The target is the outer-membrane lipoprotein LolB from Arenimonas.

Target sequence: MRALCLCALLALGACRSVPERDVPAPSTAEREAVLAARTDWGFSGRVAYSQAGQGGSARIDWRQTGPVSEVRLSGPLAAGGVRLRVEDGQAQVFDAAGDLLAEGEADAVFAHWLSVPLPARDLTAGLRAYWPDSPERTAAALSGSVRSQSWDWRYSAWWPGPVVLPRQLEVQAGDARLRVVIEQWREGGGD

Starting binder sequence: SSDEDRPILLRIFIEKDGRVFVLIRFRKGVEVDPELLREVREKARELEREGPKSSPRRLRQMIYGLVSLFKELERKAEEARRAAAQ

In silico complex, binder last:
Amino acid sequence: MRALCLCALLALGACRSVPERDVPAPSTAEREAVLAARTDWGFSGRVAYSQAGQGGSARIDWRQTGPVSEVRLSGPLAAGGVRLRVEDGQAQVFDAAGDLLAEGEADAVFAHWLSVPLPARDLTAGLRAYWPDSPERTAAALSGSVRSQSWDWRYSAWWPGPVVLPRQLEVQAGDARLRVVIEQWREGGGD
Amino acid sequence: SSDEDRPILLRIFIEKDGRVFVLIRFRKGVEVDPELLREVREKARELEREGPKSSPRRLRQMIYGLVSLFKELERKAEEARRAAAQ
Repeated sequence: MRALCLCALLALGACRSVPERDVPAPSTAEREAVLAARTDWGFSGRVAYSQAGQGGSARIDWRQTGPVSEVRLSGPLAAGGVRLRVEDGQAQVFDAAGDLLAEGEADAVFAHWLSVPLPARDLTAGLRAYWPDSPERTAAALSGSVRSQSWDWRYSAWWPGPVVLPRQLEVQAGDARLRVVIEQWREGGGD
Repeated sequence: SSDEDRPILLRIFIEKDGRVFVLIRFRKGVEVDPELLREVREKARELEREGPKSSPRRLRQMIYGLVSLFKELERKAEEARRAAAQ
């Protein structure tokens, strides 16, 4: 006889009970200690900017060495390639050949040279979901969203691991919106 | 000629909340006097730091001082460009 109703199977386990969804976060204190010690780091990925229904996209490579941020943008948003160096709230913009194109206060360079207003002082904190001077903001970010300096940060995907780090996030004020997709984090600034 | 023909360009922004920002643009390949550029940078940072705390009269004085120094930087950059073209 044979009643092969194995179809009952349908395997509940096959119901994608482990999709790409929330990953349990490590203890906040442990994560903060690791990130505080990791002064050199970086990432590669993609960014998309929009304002008033217009915008663009680029590939991004971020290298952080202590207080110095070095950012390379390439693709349609940054035709020909653009490098930024940011330190102490000041930014310098270089073309692919290394020629200095502009410099000034970082918010001004972003808003008036790149035409991409961004909260420059919060960028390193928001990208890692770690505000060293605000455990409250860090906890809020790890819970999915945080407001800082009139900008809203929203995190929609995370890289798992001993130290949870953002995989996909959006930062917004008014109709200005930047979406960041982080394809790979690097420890030590990664060459 | 237009702003795009100038070897360097200075822009000063005053935001609604009183913050002041200075932006300098450079033509590709421009040569600038490094000491004078340092002085311009110092005055720009002073304007950004002290401008929001200053009376309108003092703010104007700081802006004029920065612009005057920048014009000297621009003049020297133009001289260097002409010398390189001979």

Every structure here, and every gain, loss or tie in binding, is a computed estimate rather than a measurement.

## Step 1: R25H+R41H

Problem: Explain what R25H+R41H does to the binding of the starting design, our first incumbent.

Solution: It greatly impairs predicted binding. In the incumbent, R25 on the binder's second strand hydrogen-bonds to the backbone of target H112 and rests against W113. R41, on the binder's first helix, forms a salt bridge with target E103. Histidine is shorter and mostly uncharged, so it may fill neither role, but the variant cannot be placed reliably.

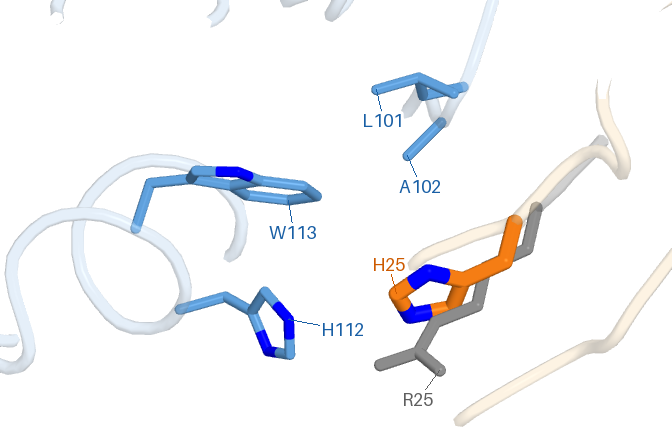
R25H near target L101, A102, H112 and W113, with the old side chain gray, the new one orange and target residues blue. The close-ups each come from a single predicted structure, whose polar contacts are dashed; the description keeps to bonds found in a majority of the models.

## Step 2: R25H+R41Y

Problem: Does R25H+R41Y bring about stronger binding than the incumbent's?

Solution: No, predicted binding weakens sharply. The same arginines go, and again no dependable pose emerges. Tyrosine offers no positive charge to target E103, though the damage cannot be divided between the swaps.

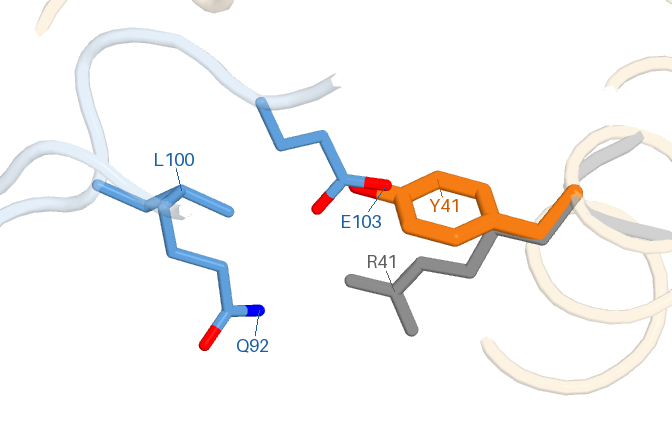
R41Y, laid onto the earlier design's pose, with target Q92, L100 and E103.

## Step 3: F13R+E48L

Problem: Does the F13R+E48L variant bind more tightly than the incumbent?

Solution: No, less tightly, by prediction. F13, on the binder's first strand, lies against target H112, while E48, on its first helix, only grazes target Q90 and E105. The variant trades an aromatic ring for a charge and puts a greasy group near polar residues. Either might hurt, and its pose is too uncertain to say which.

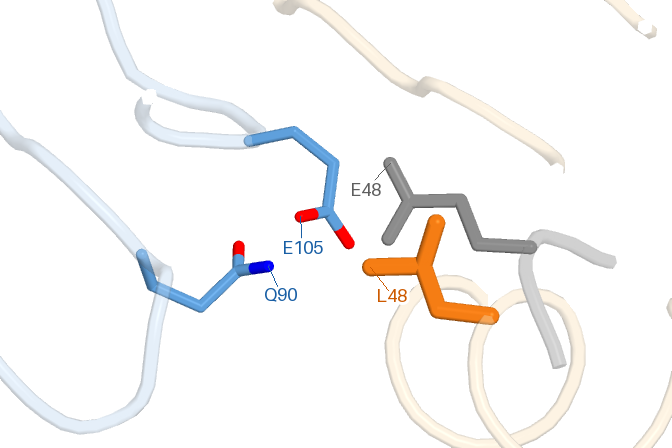
E48L with target Q90 and E105.

## Step 4: I24H

Problem: Judge the I24H variant: does binding drop?

Solution: Yes, it drops steeply in the prediction. Binder I24, on the second strand, shares a backbone hydrogen bond with target E103, pairing strand with strand. Histidine has the same backbone atoms but favors strands less, so it may unsettle that pairing. No trustworthy pose is available to check this.

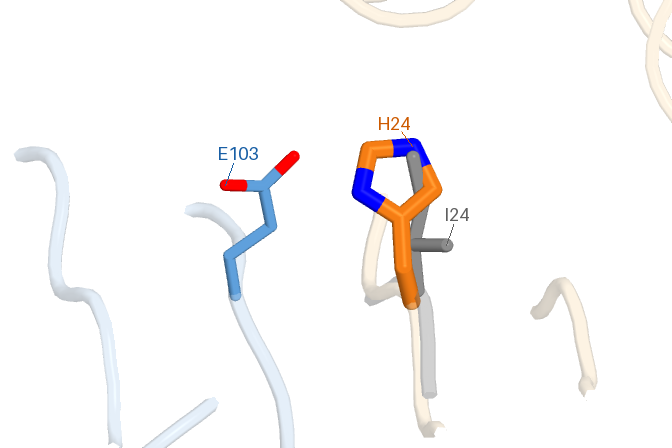
I24H with target E103.

## Step 5: E48K

Problem: For binding, is E48K an upgrade or a downgrade?

Solution: A predicted downgrade. Where binder E48 hardly meets the target, lysine lies against target E105 and forms a salt bridge with it. That looks helpful, so the contacts do not explain the loss.

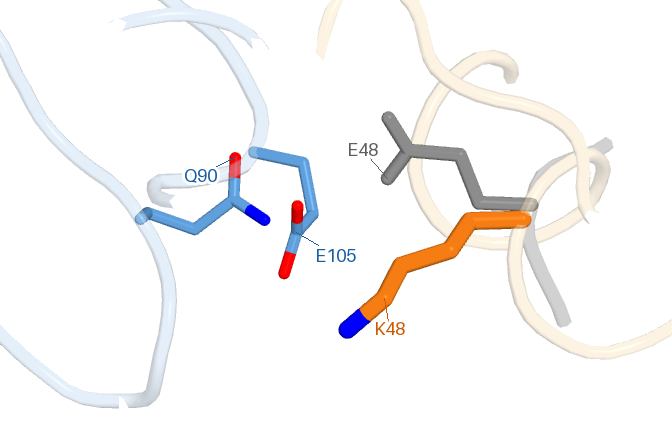
E48K with target Q90 and E105.

## Step 6: I24V

Problem: Explain what I24V does to binding.

Solution: It impairs predicted binding. Valine suits strands and keeps the backbone hydrogen bond to target E103, so that bond cannot account for the difference. Since histidine also fares poorly, isoleucine's particular size and shape may help support the binder here.

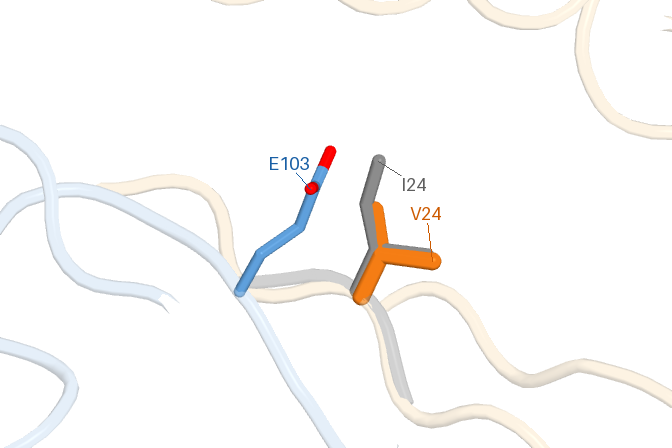
I24V with target E103.

## Step 7: E48S

Problem: Does E48S bring about stronger binding than the incumbent's?

Solution: Yes, stronger binding is predicted. Serine sits against target E105 and hydrogen-bonds to it, and binder F21 gains contact with target D107. The swap removes a negative charge near E105, but so does the less successful lysine, which suggests that a small polar group fits this spot better. E48S joins the incumbent.

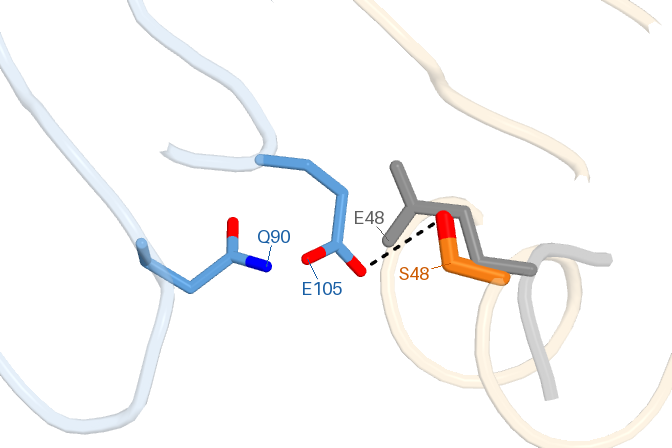
E48S with target Q90 and E105.

## Step 8: F26L+R41K

Problem: Does the F26L+R41K variant bind more tightly than the incumbent?

Solution: No, far less tightly, as computed. F26, on the binder's second strand, covers target L100, L101, A102 and E103 and shares a backbone hydrogen bond with L101. Leucine lacks its broad ring, while lysine keeps the charge of binder R41 with less reach. The variant finds no convincing pose, and neither swap can be blamed alone.

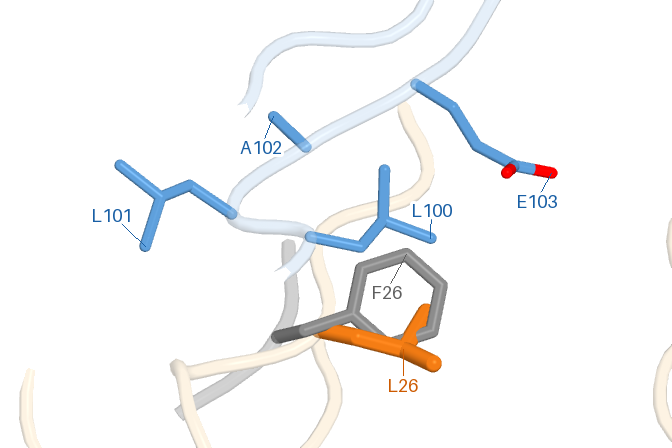
F26L, laid onto the earlier design's pose, with target L100, L101, A102 and E103.

## Step 9: F13L+R45S

Problem: Judge the F13L+R45S variant: does binding drop?

Solution: Yes, the predicted drop is large. Leucine at binder position 13 still meets target H112, though without an aromatic face. On the binder's first helix, R45 leans on target Q90, whereas serine makes no lasting contact. Both changes could contribute.

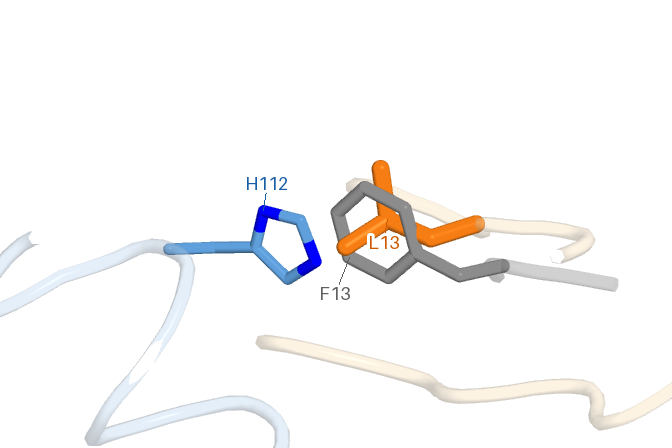
F13L with target H112.

## Step 10: F26Y

Problem: For binding, is F26Y an upgrade or a downgrade?

Solution: A predicted upgrade. Tyrosine keeps the ring's contacts with target L100 through E103 and the backbone bond to L101. It adds a hydrogen bond to E103, presumably through its hydroxyl, which seems to outweigh binder I24 losing its packing against that residue. F26Y joins the incumbent.

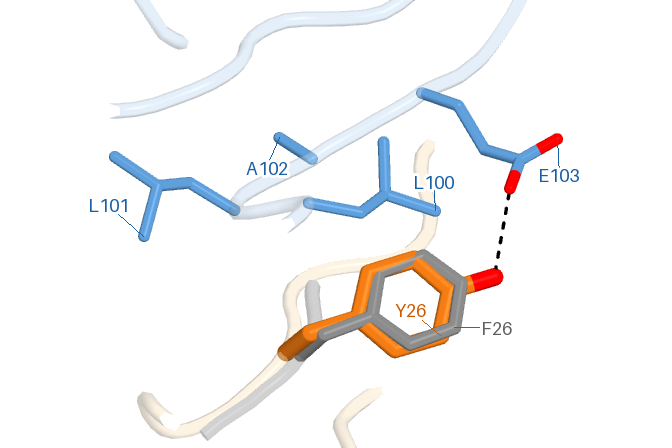
F26Y with target L100, L101, A102 and E103.

## Step 11: Y26L

Problem: Explain what Y26L does to binding.

Solution: It severely impairs predicted binding, and the variant cannot be positioned with confidence. Leucine has neither the ring that spans target L100 through E103 nor a hydroxyl to offer E103. Phenylalanine also lacks the hydroxyl yet holds a pose, so the ring is probably the greater loss.

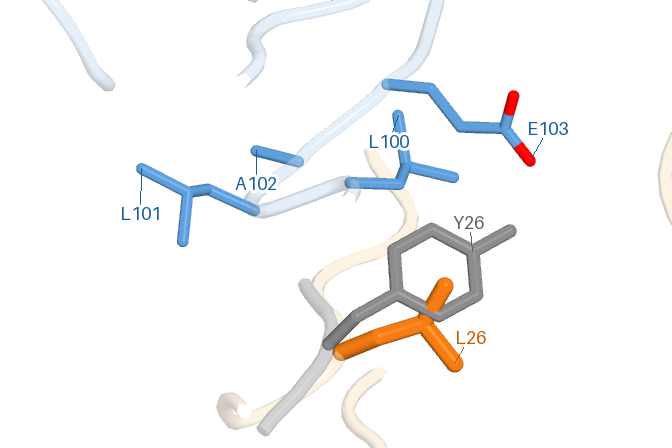
Y26L with target L100, L101, A102 and E103.

## Step 12: F21K+R25M

Problem: Does F21K+R25M bring about stronger binding than the incumbent's?

Solution: Yes, the model predicts stronger binding. On the binder's second strand, K21 keeps phenylalanine's contacts with target E105, D107 and A108 and adds a salt bridge to D107. M25 gives up arginine's contact with target W113 and only brushes L101 and A102. A positive charge plausibly suits the acidic patch, but neither swap is tested alone, so the credit belongs to the pair. Both join the incumbent.

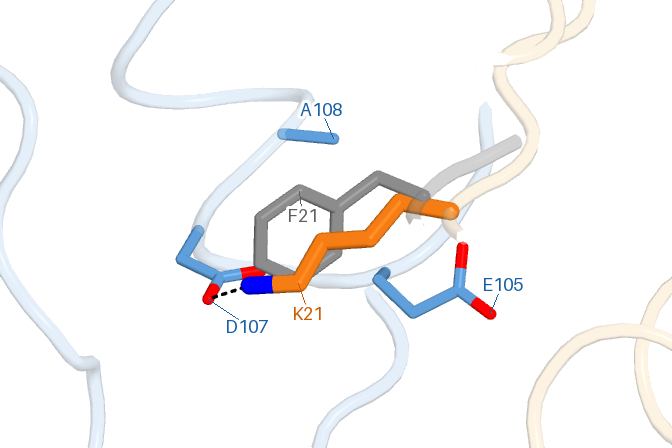
F21K with target E105, D107 and A108.

## Step 13: L23F

Problem: Does the L23F variant bind more tightly than the incumbent?

Solution: No, it is expected to bind less tightly. L23, on the binder's second strand, nestles against V109 in the target's helix. Phenylalanine reaches A108 and H112 as well, so lost contact is not the explanation. The larger ring may crowd a space that leucine already fills well.

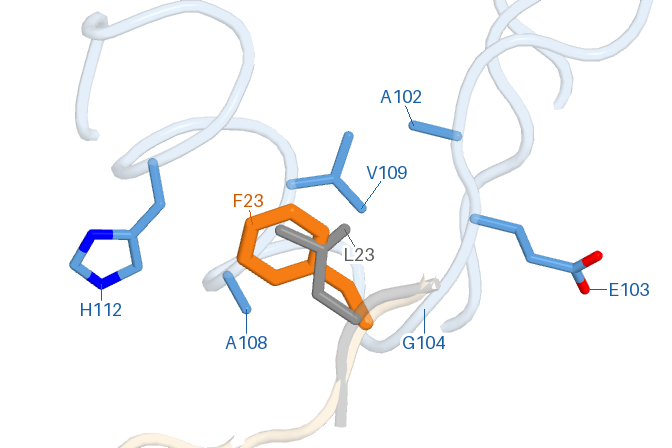
L23F with target A102, E103, G104, A108, V109 and H112.

## Step 14: R41Q

Problem: Judge the R41Q variant: does binding drop?

Solution: Yes, computed binding falls a long way. Glutamine still touches target E103, but a neutral hydrogen bond replaces the salt bridge. Target H112 also loses binder F13 and meets binder M25 instead. The charge pair may be helping to hold the wider interface in place.

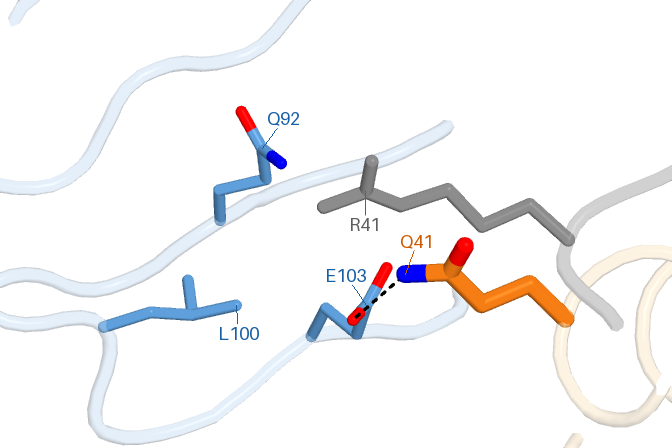
R41Q with target Q92, L100 and E103.

## Step 15: R41L

Problem: For binding, is R41L an upgrade or a downgrade?

Solution: A major predicted downgrade. Leucine rests against target E103 but cannot pair with its charge. Binder M25 again replaces F13 at target H112, and binder K21 loses target A108. With polar and nonpolar replacements both faring badly, arginine's salt bridge is the likely missing ingredient.

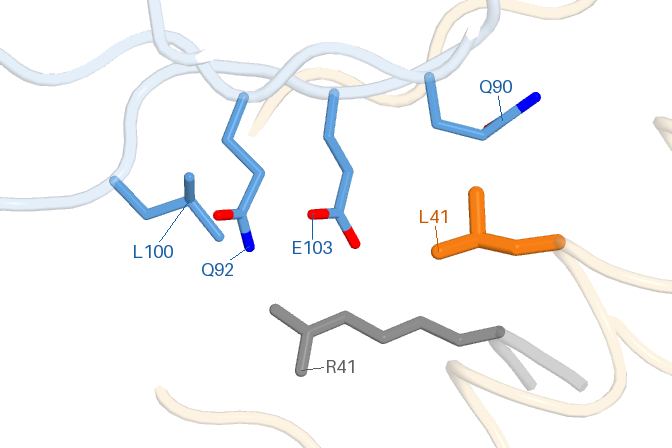
R41L with target Q90, Q92, L100 and E103.

## Step 16: R45H

Problem: Explain what R45H does to binding.

Solution: It leaves predicted binding about unchanged. In this incumbent, binder R45 only skims target Q90, and histidine does the same, so there appears to be little to gain or lose. The incumbent keeps R45.

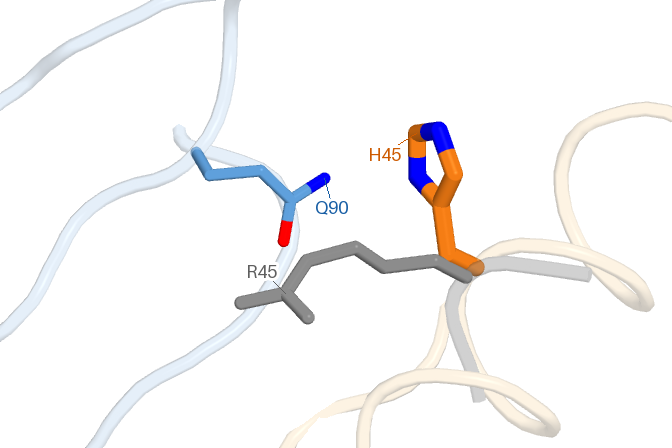
R45H with target Q90.

## Step 17: F13L

Problem: Does F13L alone bring about stronger binding than the incumbent's?

Solution: No, predicted binding weakens. Binder F13 lies against target H112, whereas leucine here loses that contact and just grazes A108. Leucine does reach H112 in step 9, which also loses ground, so the flat ring may matter more than simple proximity. That step has a second swap and a different incumbent, so the support is indirect.

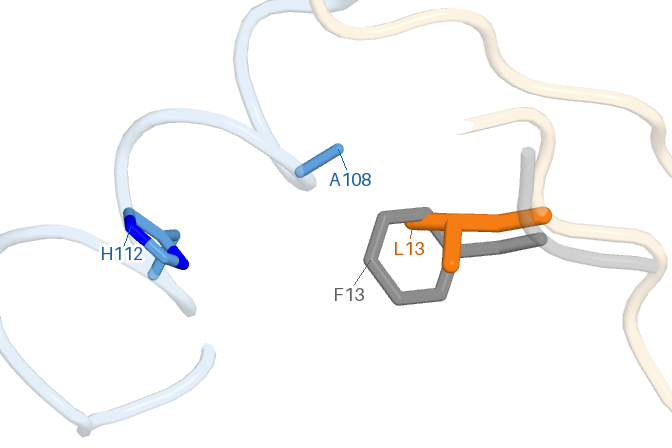
F13L with target A108 and H112.

## Step 18: L23A+R41V

Problem: Does the L23A+R41V variant bind more tightly than the incumbent?

Solution: No, much less tightly in the prediction, with no credible pose. Alanine is probably too short to replace leucine against target V109, and valine cannot form a salt bridge with target E103. The result fits the other swaps at binder position 41, but it does not isolate the cost of L23A.

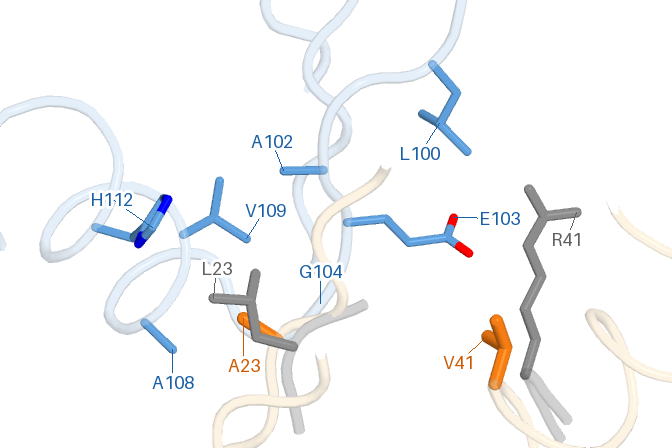
L23A+R41V with target L100, A102, E103, G104, A108, V109 and H112.

## The final design

The best design carries F21K+R25M+F26Y+E48S. It has a confidently modelled interface and far better predicted binding than the start.

Final binder sequence: SSDEDRPILLRIFIEKDGRVKVLIMYRKGVEVDPELLREVREKARELSREGPKSSPRRLRQMIYGLVSLFKELERKAEEARRAAAQ

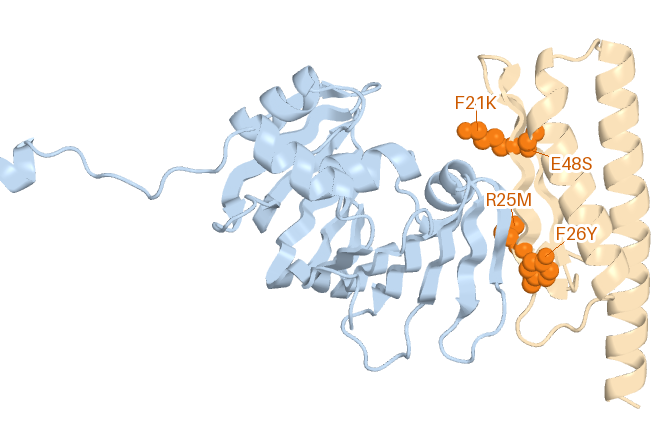
The whole final complex, with the target pale blue, the binder pale orange and side chains that differ from the start as orange spheres.

## What this target wants

The predictions favor a binder strand paired with the target's L101 to E103 stretch, through backbone hydrogen bonds from binder positions 24 and 26. Isoleucine is preferred at 24, and an aromatic ring at 26, with tyrosine the best tried. Target E103 is central, also taking a hydrogen bond from binder Y26 and a salt bridge from binder R41.

Against the target's helix, they favor phenylalanine at binder position 13 for H112 and a medium-sized leucine at 23 for V109. Among the other acidic residues, target E105 prefers a small hydrogen-bonding serine at binder position 48, and D107 pairs with binder K21, which is favored together with M25. Binder K28, in a loop, also bridges to target D95 in the final model, though no swap tests it. Binder position 45 accepts arginine or histidine.

The predictions argue against neutralizing binder R41, removing the rings at 13 or 26, replacing I24 or enlarging L23. They also warn against trusting added contacts alone: binder K48 gains a salt bridge and F23 touches more of the target, yet both weaken predicted binding.